# Mutational analysis of a nanobody designed against inorganic pyrophosphatase

The starting design was a nanobody (VHH) modelled against a helix of inorganic pyrophosphatase and the loop beside it. All structures and outcomes were computed, not measured, and may not reflect real binding.

Target sequence: MENLFWSRLDQLIASSEIIIDRPKGSRHPRYPDFTYPLDYGYLTGTTTVDGHGVDVWQGSVEHRRLTAIACTVDIEKKDAEIKLIIGCTEEDIGIIEDFHNGPFQSAIIIRRE

Starting design: QVQLQESGGGLVQAGGSLRLSCKASGIIVEDFFMTWYRQAPGKERELVALIDDDDEILTVDSVKGRFTISRDNVQNTVYLEMNNLKPEDTAVYYCNAFDVETYGHYWGQGTQVTVSS

The predicted pose of the binder on its target:
């Protein structure tokens, strides 16, 4: 049986809309020398600790399924979050992992079975 | 070709009941997340109730205990049983099907529910 965590995330996605507000190639708002390597956005109608929606990385795979999450910890912001990884190849997931691992932020990737 | 056809809407007195139906063709409702949304004049569309492909149900707090979503897999139809209706339930009600394999949505045309005081 599939873990209920993943089916709950499917329910959250189904009841929301993905909004891409940081398209691939756009500048990072805090670190202007960095650009977003993939489409990045959020789920509408959801909230996180910061009051923003649940964050989403979206790739170009034709079937836009949730296949992984990134679990991030940021010691500068003093938060921990999950980021949804939808429609991404393994190469894309590697890019996302690198994006979230720097001097003040670390992440692990949890893949869906 | 996927089609969702809502029916069962109408005018009802406050405190009354209605049952909405969503007849589907081109999909098997058992394999989809089926959702009722509503949109009142001047407001954004909002989720009312969802039944997933494992029969797990999500119902929003504003209608919890009054509205019940269900599915008839033989008739390929999804229902919304609405009890103790209030004027604030007045809206166009939409059926939605969500494909868990593609994350695509299919929408019906909607059915009007009007609750008079």
């Amino acid at each position: 049986m599939e873990n209920l965590f993943w089916s709950r995330l499917d329910q959250l996605i189904a009841s929301s809309e993905i909004i891409i507000d940081r398209p691939k190639g756009s500048r990072h708002p805090r670190y202007p020398d960095f650009t977003y390597p993939l489409d990045y956005g959020y789920l509408t109608g959801t909230t996180t600790v910061d009051g923003h929606g649940v964050d989403v990385w979206q790739g170009s795979v034709e079937h836009r399924r949730l296949t992984a999450i990134a679990c991030t910890v940021d010691i500068e912001k003093k938060d921990a979050e999950i980021k949804l990884i939808i429609g991404c190849t393994e190469e894309d997931i590697g890019i996302i992992e690198d994006f979230h691992n720097g001097p003040f932020q670390s992440a692990i990737i949890i893949r869906r079975e | 070709q996927v089609q969702l056809q809502e029916s069962g809407g109408g005018l009802v007195q406050a405190g009354g009941s209605l049952r909405l139906s969503c007849k589907a063709s081109g999909i098997i409702v058992e394999d989809f997340f089926m959702t009722w949304y509503r949109q009142a004049p001047g407001k954004e569309r909002e989720l009312v109730a969802l039944i997933d492909d494992d029969d797990e149900i999500l119902t929003v707090d504003s209608v919890k205990g009054r509205f019940t979503i269900s599915r008839d897999n033989v008739q390929n139809t999804v229902y919304l049983e609405m009890n103790n209706l209030k004027p604030e339930d007045t809206a166009v009600y939409y059926c939605n099907a969500f494909d868990v394999e593609t994350y695509g949505h299919y929408w019906g045309q909607g059915t009007q529910v009007t609750v008079s005081s």

Numbering runs sequentially along each chain rather than by an antibody scheme. On the target helix, binder F33 packed against D10, Q11 and A14, binder D52 hydrogen-bonded to Q11, binder F98 and H105 touched A14, and binder L47 touched S15. In CDR3, E101 formed a salt bridge with target R65, T102 rested on target H63, and Y103 reached between helix and loop. Each mutant was compared with the parent sequence, meaning the best design up to that point.

## Contacts along the target helix

F33Y/F98W altered the CDR1 ring lying on target D10, Q11 and A14 and the CDR3 ring on target A14. The mutant ranked below the parent sequence for predicted binding. No reliable pose emerged. These close-fitting sites may lack room for an added hydroxyl or a larger ring, although the mutations were not separated.

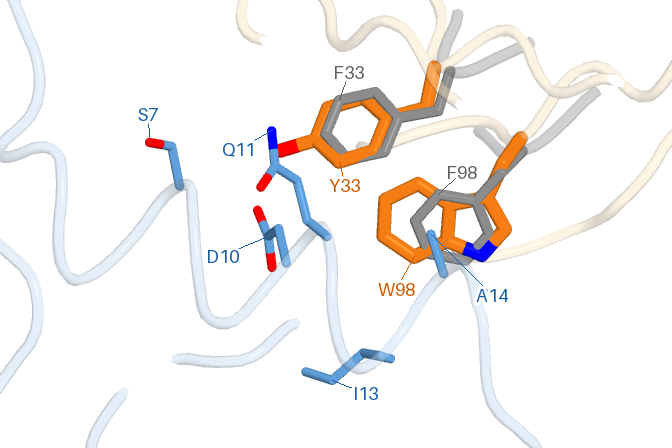
F33Y/F98W near target D10, Q11 and A14, with old side chains gray, new ones orange and target residues blue. Only one of the repeated predictions is pictured each time, with dashes for its possible hydrogen bonds; the text counts only contacts that most of the models share.

E56L/L58R changed CDR2, where E56 grazed target R8 and Q11 and L58 made no lasting contact. This mutant was predicted to bind more tightly than the parent sequence and replaced it. R58 hydrogen-bonded to target S15, L56 brushed target L4, R8 and Q11, and binder E101 gained a backbone hydrogen bond with target R65. Either the reach of arginine or a nonpolar side chain near target L4 could have helped.

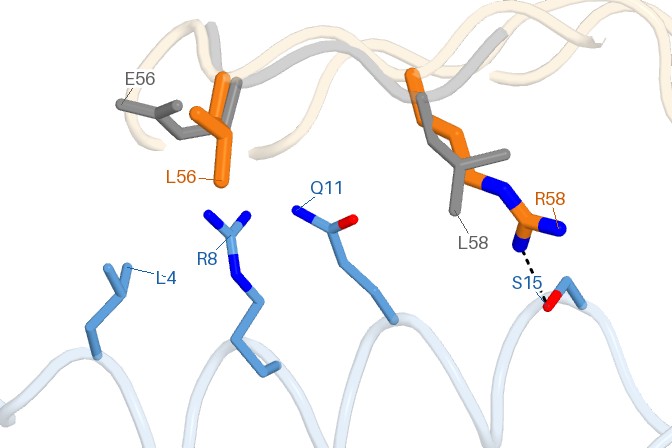
E56L/L58R with target L4, R8, Q11 and S15.

## CDR3 between the helix and the loop

V100Y replaced a CDR3 valine that only grazed target R65. Binding was expected to be far weaker than that of the parent sequence. The mutant had no dependable pose, suggesting that the ring was not accommodated among these particular neighbors.

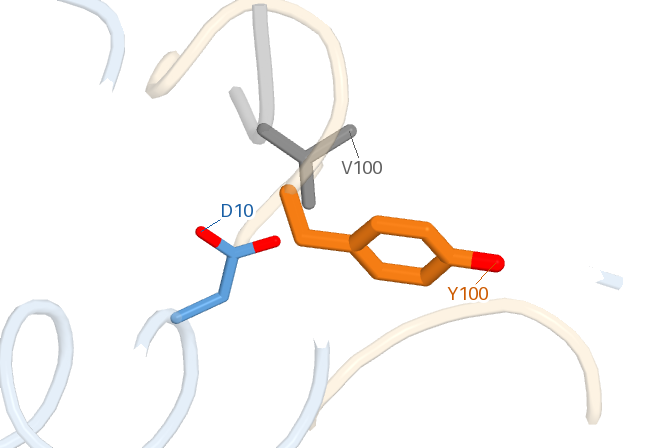
V100Y beside target D10.

R58Y/V100Y/E101D combined that tyrosine with changes to R58, which bonded to target S15, and E101, which held target R65 by its charge and backbone. The mutant ranked higher for predicted binding and became the parent sequence. Y100 packed on target D10, I13 and R65 and hydrogen-bonded to D10 and the L66 backbone, a role resembling that of binder Y103 at the start. Y103 gave up its bond to target D10.

D101 hydrogen-bonded to target H63, while binder D53 paired with target R65. Y58 lay lightly against target R8 and Q11, and binder L56 settled onto target L4. Since V100Y alone had scored poorly, the tyrosine apparently needed one or both accompanying mutations, perhaps because the shorter aspartate let CDR3 sit differently.

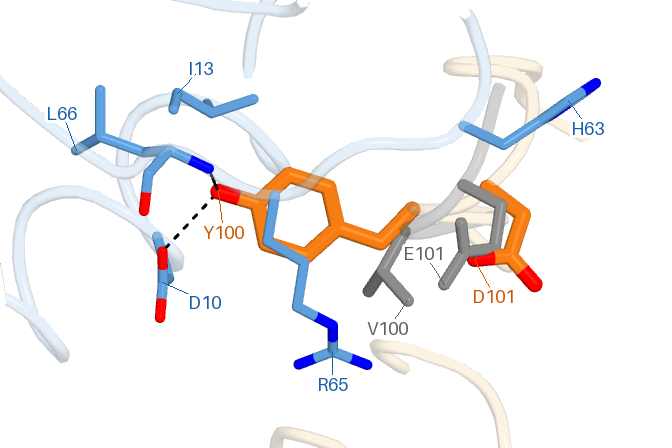
V100Y/E101D with target D10, I13, H63, R65 and L66, the old binder laid onto the new pose.

Y100I/D101E replaced the tyrosine spanning target D10 and L66 and the aspartate bonded to target H63. The mutant was predicted to bind much less tightly than the parent sequence. I100 merely grazed target R65. E101 took over the R65 salt bridge from binder D53, and binder Y103 returned to target D10. Isoleucine has neither the reach nor the hydroxyl to link helix and loop, which probably contributed, though the longer acid may also have mattered.

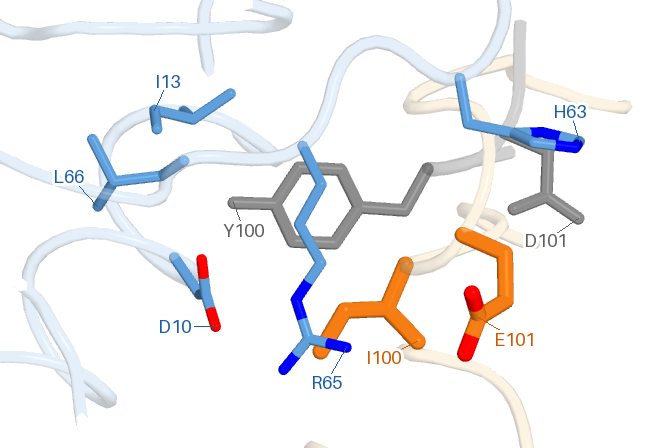
Y100I/D101E with target D10, I13, H63, R65 and L66.

Y103L changed a CDR3 residue that now packed on target I13, I18 and I86 and hydrogen-bonded to the target R64 backbone. Binding was expected to be stronger, and the mutant became the parent sequence. L103 packed only on target I18, so the contacts did not explain the gain. With Y100 in place, a smaller nonpolar side chain may have fitted this isoleucine patch with less crowding.

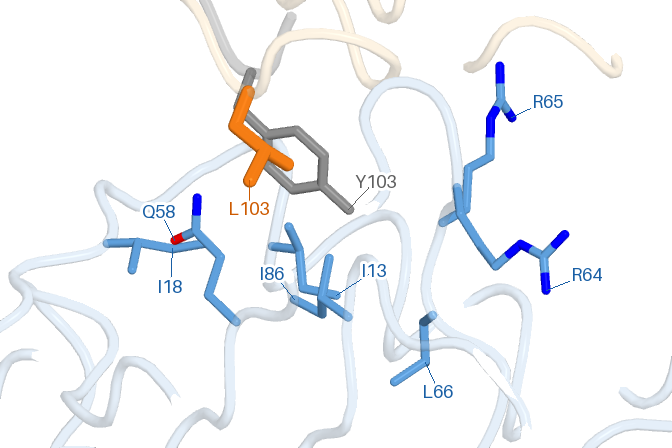
Y103L with target I13, I18, R64 and I86.

## CDR1, CDR2 and the CDR3 flank

E30K reversed the charge of a CDR1 residue with no lasting target contact. It ranked about level with the parent sequence for predicted binding and was not retained. K30 also stayed clear of the target, presumably too distant for its charge to matter.

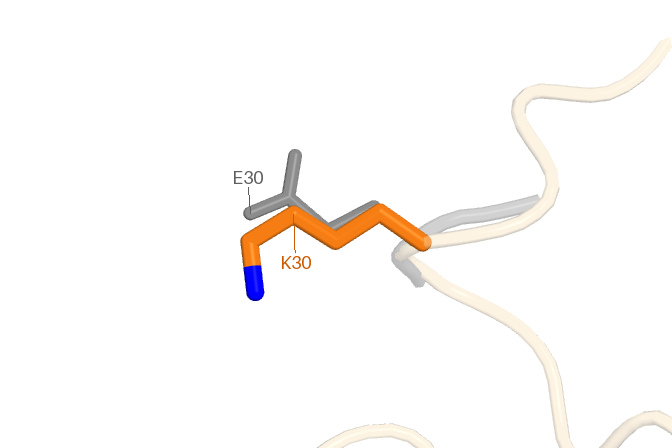
E30K, with no target residue close enough to be drawn.

L50Y/Y58N altered two CDR2 residues, L50 on target Q11 and Y58 on target R8. The mutant was predicted to bind far less tightly than the parent sequence. It could not be placed with confidence. Tyrosine may have crowded the helix at position 50, or asparagine may have offered too little surface to the arginine.

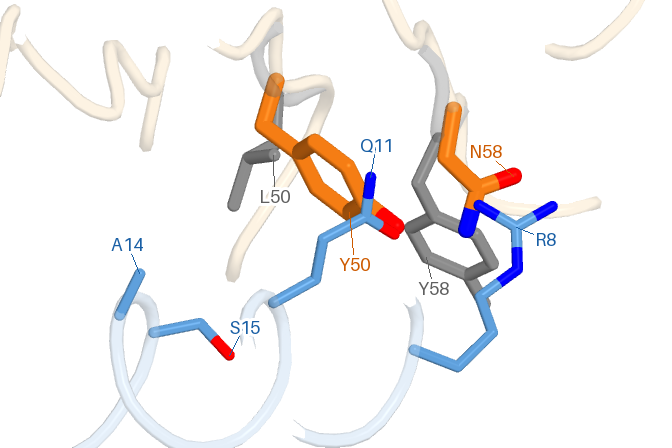
L50Y/Y58N with target R8, Q11, A14 and S15, the mutant laid onto the earlier pose.

F32L/T102I/G104V changed one CDR1 and two CDR3 positions, none then in steady contact with the target. Expected binding was on par with that of the parent sequence, which was kept. Only I102 reached the target, brushing H63, so the added nonpolar surface apparently found little to pack against.

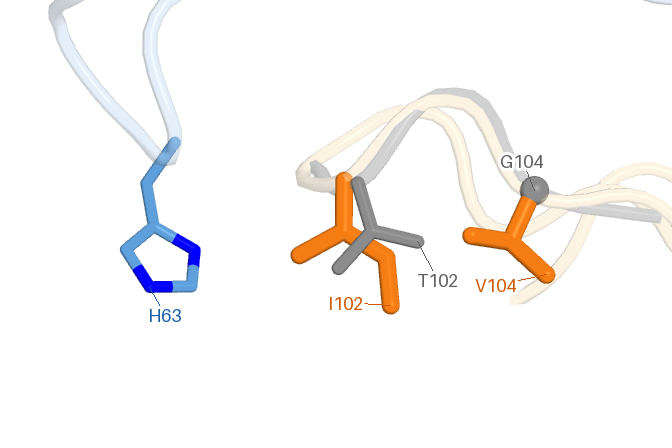
T102I/G104V near target H63.

D52E lengthened the CDR2 acid that hydrogen-bonded to target Q11. It ranked below the parent sequence for predicted binding. E52 kept that bond but brought its negative charge close to target D10. Binder F33 lost its packing on target Q11, and binder L56 lost its hold on target L4 and Q11. Repulsion from the extra reach was a likely cause.

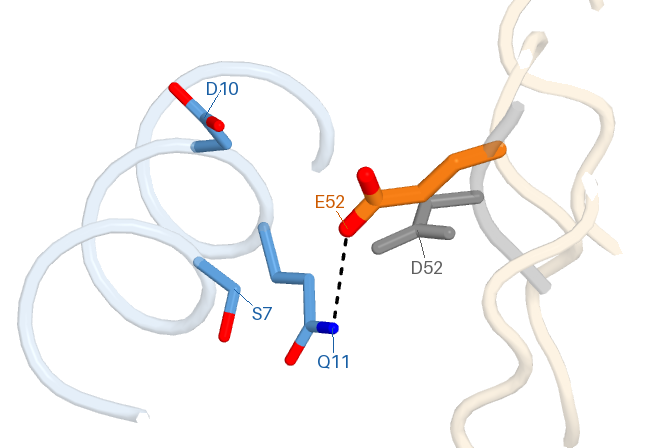
D52E with target S7, D10 and Q11.

## Side chains facing the helix

L50A/Y100H shrank both the leucine on target Q11 and the tyrosine linking target D10 to the loop. The mutant was predicted to bind much more weakly than the parent sequence. No credible pose was found. Alanine could have left a gap, and histidine is probably too short to reproduce the tyrosine's hydrogen bonds, but neither was tested alone.

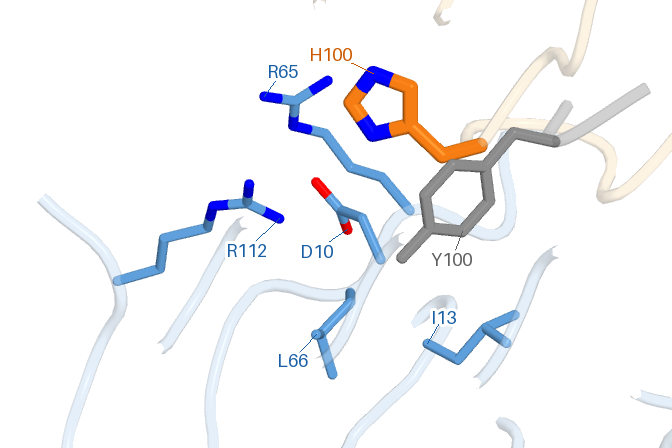
Y100H with target D10, I13, R65, L66 and R112.

I57V/F98D changed CDR2 I57, which made a backbone hydrogen bond to target R8, and CDR3 F98, which packed on target I13 and A14. Binding was expected to fall far below that of the parent sequence. The pose was again uncertain. Placing a charge against nonpolar residues seemed the likelier cause, since valine retains the backbone groups of isoleucine.

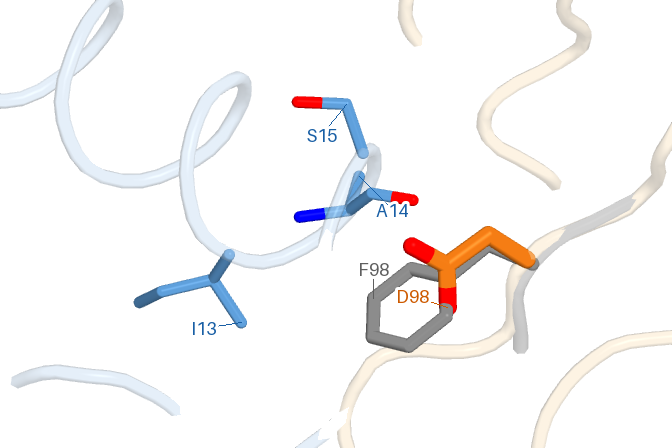
F98D with target I13, A14 and S15, the mutant laid onto the earlier pose.

## Position 102 and the surrounding loops

F32L/D55G/T102I altered one residue in each CDR, none of which held the target. The mutant ranked about equally with the parent sequence for predicted binding and was not adopted. L32 and G55 made no lasting contact and I102 only skimmed target H63, consistent with positions outside the main interface.

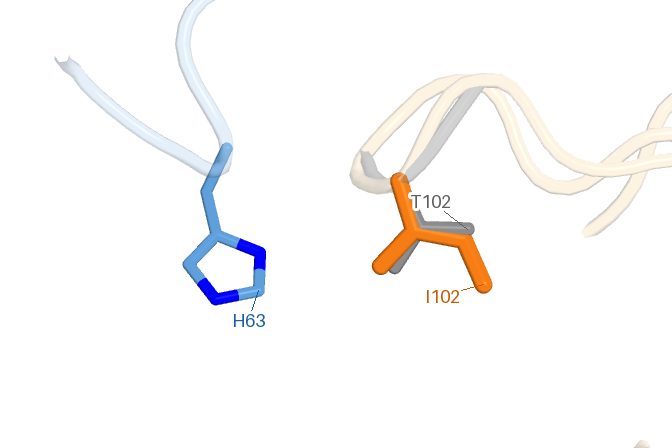
T102I near target H63.

T102I was also tested alone, replacing a threonine without a steady target partner. It was predicted to bind about as well as the parent sequence, which stayed in place. Here I102 made no lasting contact, suggesting that its occasional touch on target H63 mattered little.

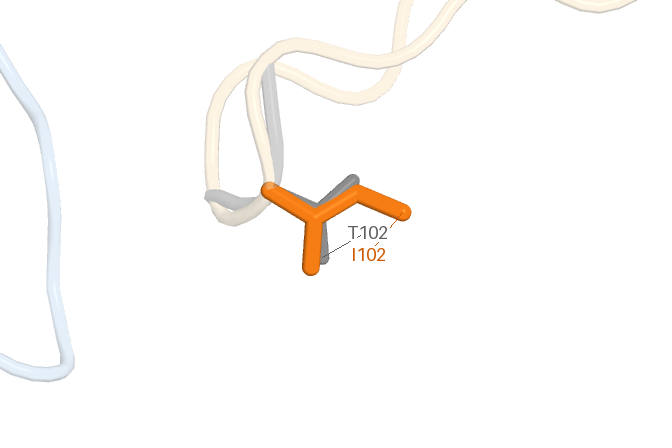
T102I, with no target residue near enough to be drawn.

Y58P/Y100I/D101E replaced Y58 on target R8, Y100 between helix and loop, and D101, which now engaged both H63 and R65 of the target. Binding was expected to be far weaker than that of the parent sequence. No stable pose was obtained. Y100I/D101E had already been costly on an earlier parent, so any added effect of the rigid proline could not be resolved.

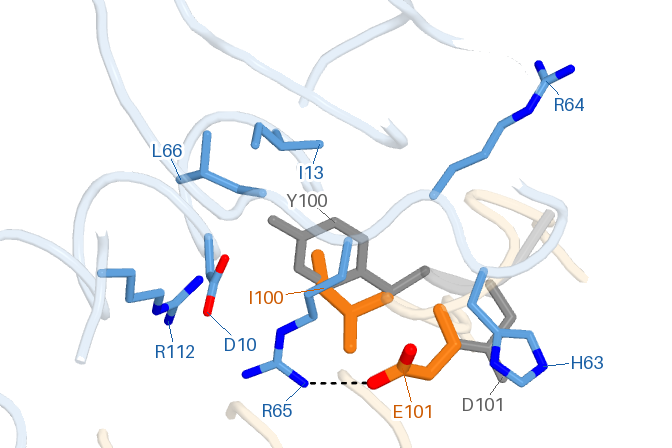
Y100I/D101E with target D10, I13, H63, R65 and L66.

V29I/T102I/G104V enlarged three residues in CDR1 and CDR3 that lacked steady target contacts. The mutant ranked about level for predicted binding, and the parent sequence was kept. Apart from I102 grazing target H63, the new side chains stayed off the target, which probably explained the lack of effect.

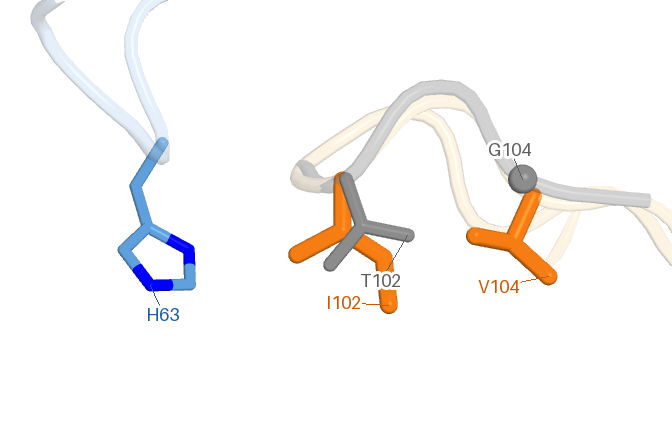
T102I/G104V beside target H63.

## What the predictions favor at this site

The best design carried E56L/L58Y/V100Y/E101D/Y103L. It had a confidently modelled interface and ranked far above the starting design for predicted binding.

Best design: QVQLQESGGGLVQAGGSLRLSCKASGIIVEDFFMTWYRQAPGKERELVALIDDDDLIYTVDSVKGRFTISRDNVQNTVYLEMNNLKPEDTAVYYCNAFDYDTLGHYWGQGTQVTVSS

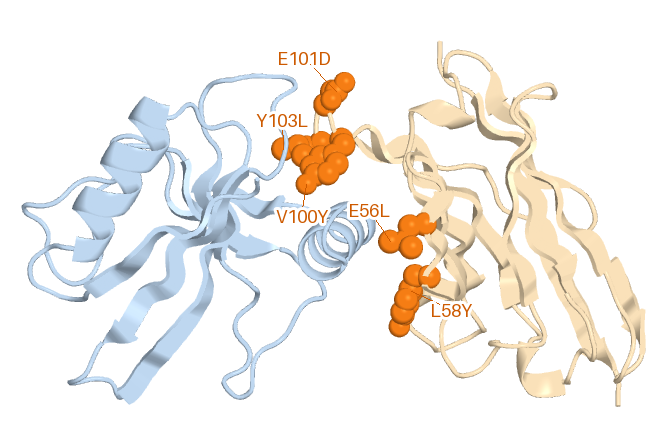
The final complex, with the target pale blue, the binder pale orange and side chains that differ from the start as orange spheres.

On the target helix, the predictions favored close nonpolar packing, with binder F33 and L50 around Q11, F98 over I13 and A14, L56 on L4 and Y58 along R8. Most of these preferences rested on combined mutations. Position 52 was best served by a short acid that bonded to target Q11 while staying clear of D10.

Between helix and loop, the predictions favored tyrosine at binder position 100, joining target D10 to the L66 backbone, but only in the company of Y58 and D101. Binder D101 and D53 supplied negative charge for target R65, and leucine was preferred to tyrosine at position 103, against target I18.

The changes to avoid were a longer acid at 52 and, judging from combined mutants, bulkier rings at 33 and 98, a charge at 98, marked size changes at 50, and loss of the Y100/D101 pair. Binder positions 29, 30, 32, 55, 102 and 104 tolerated the substitutions tried but offered no predicted gain.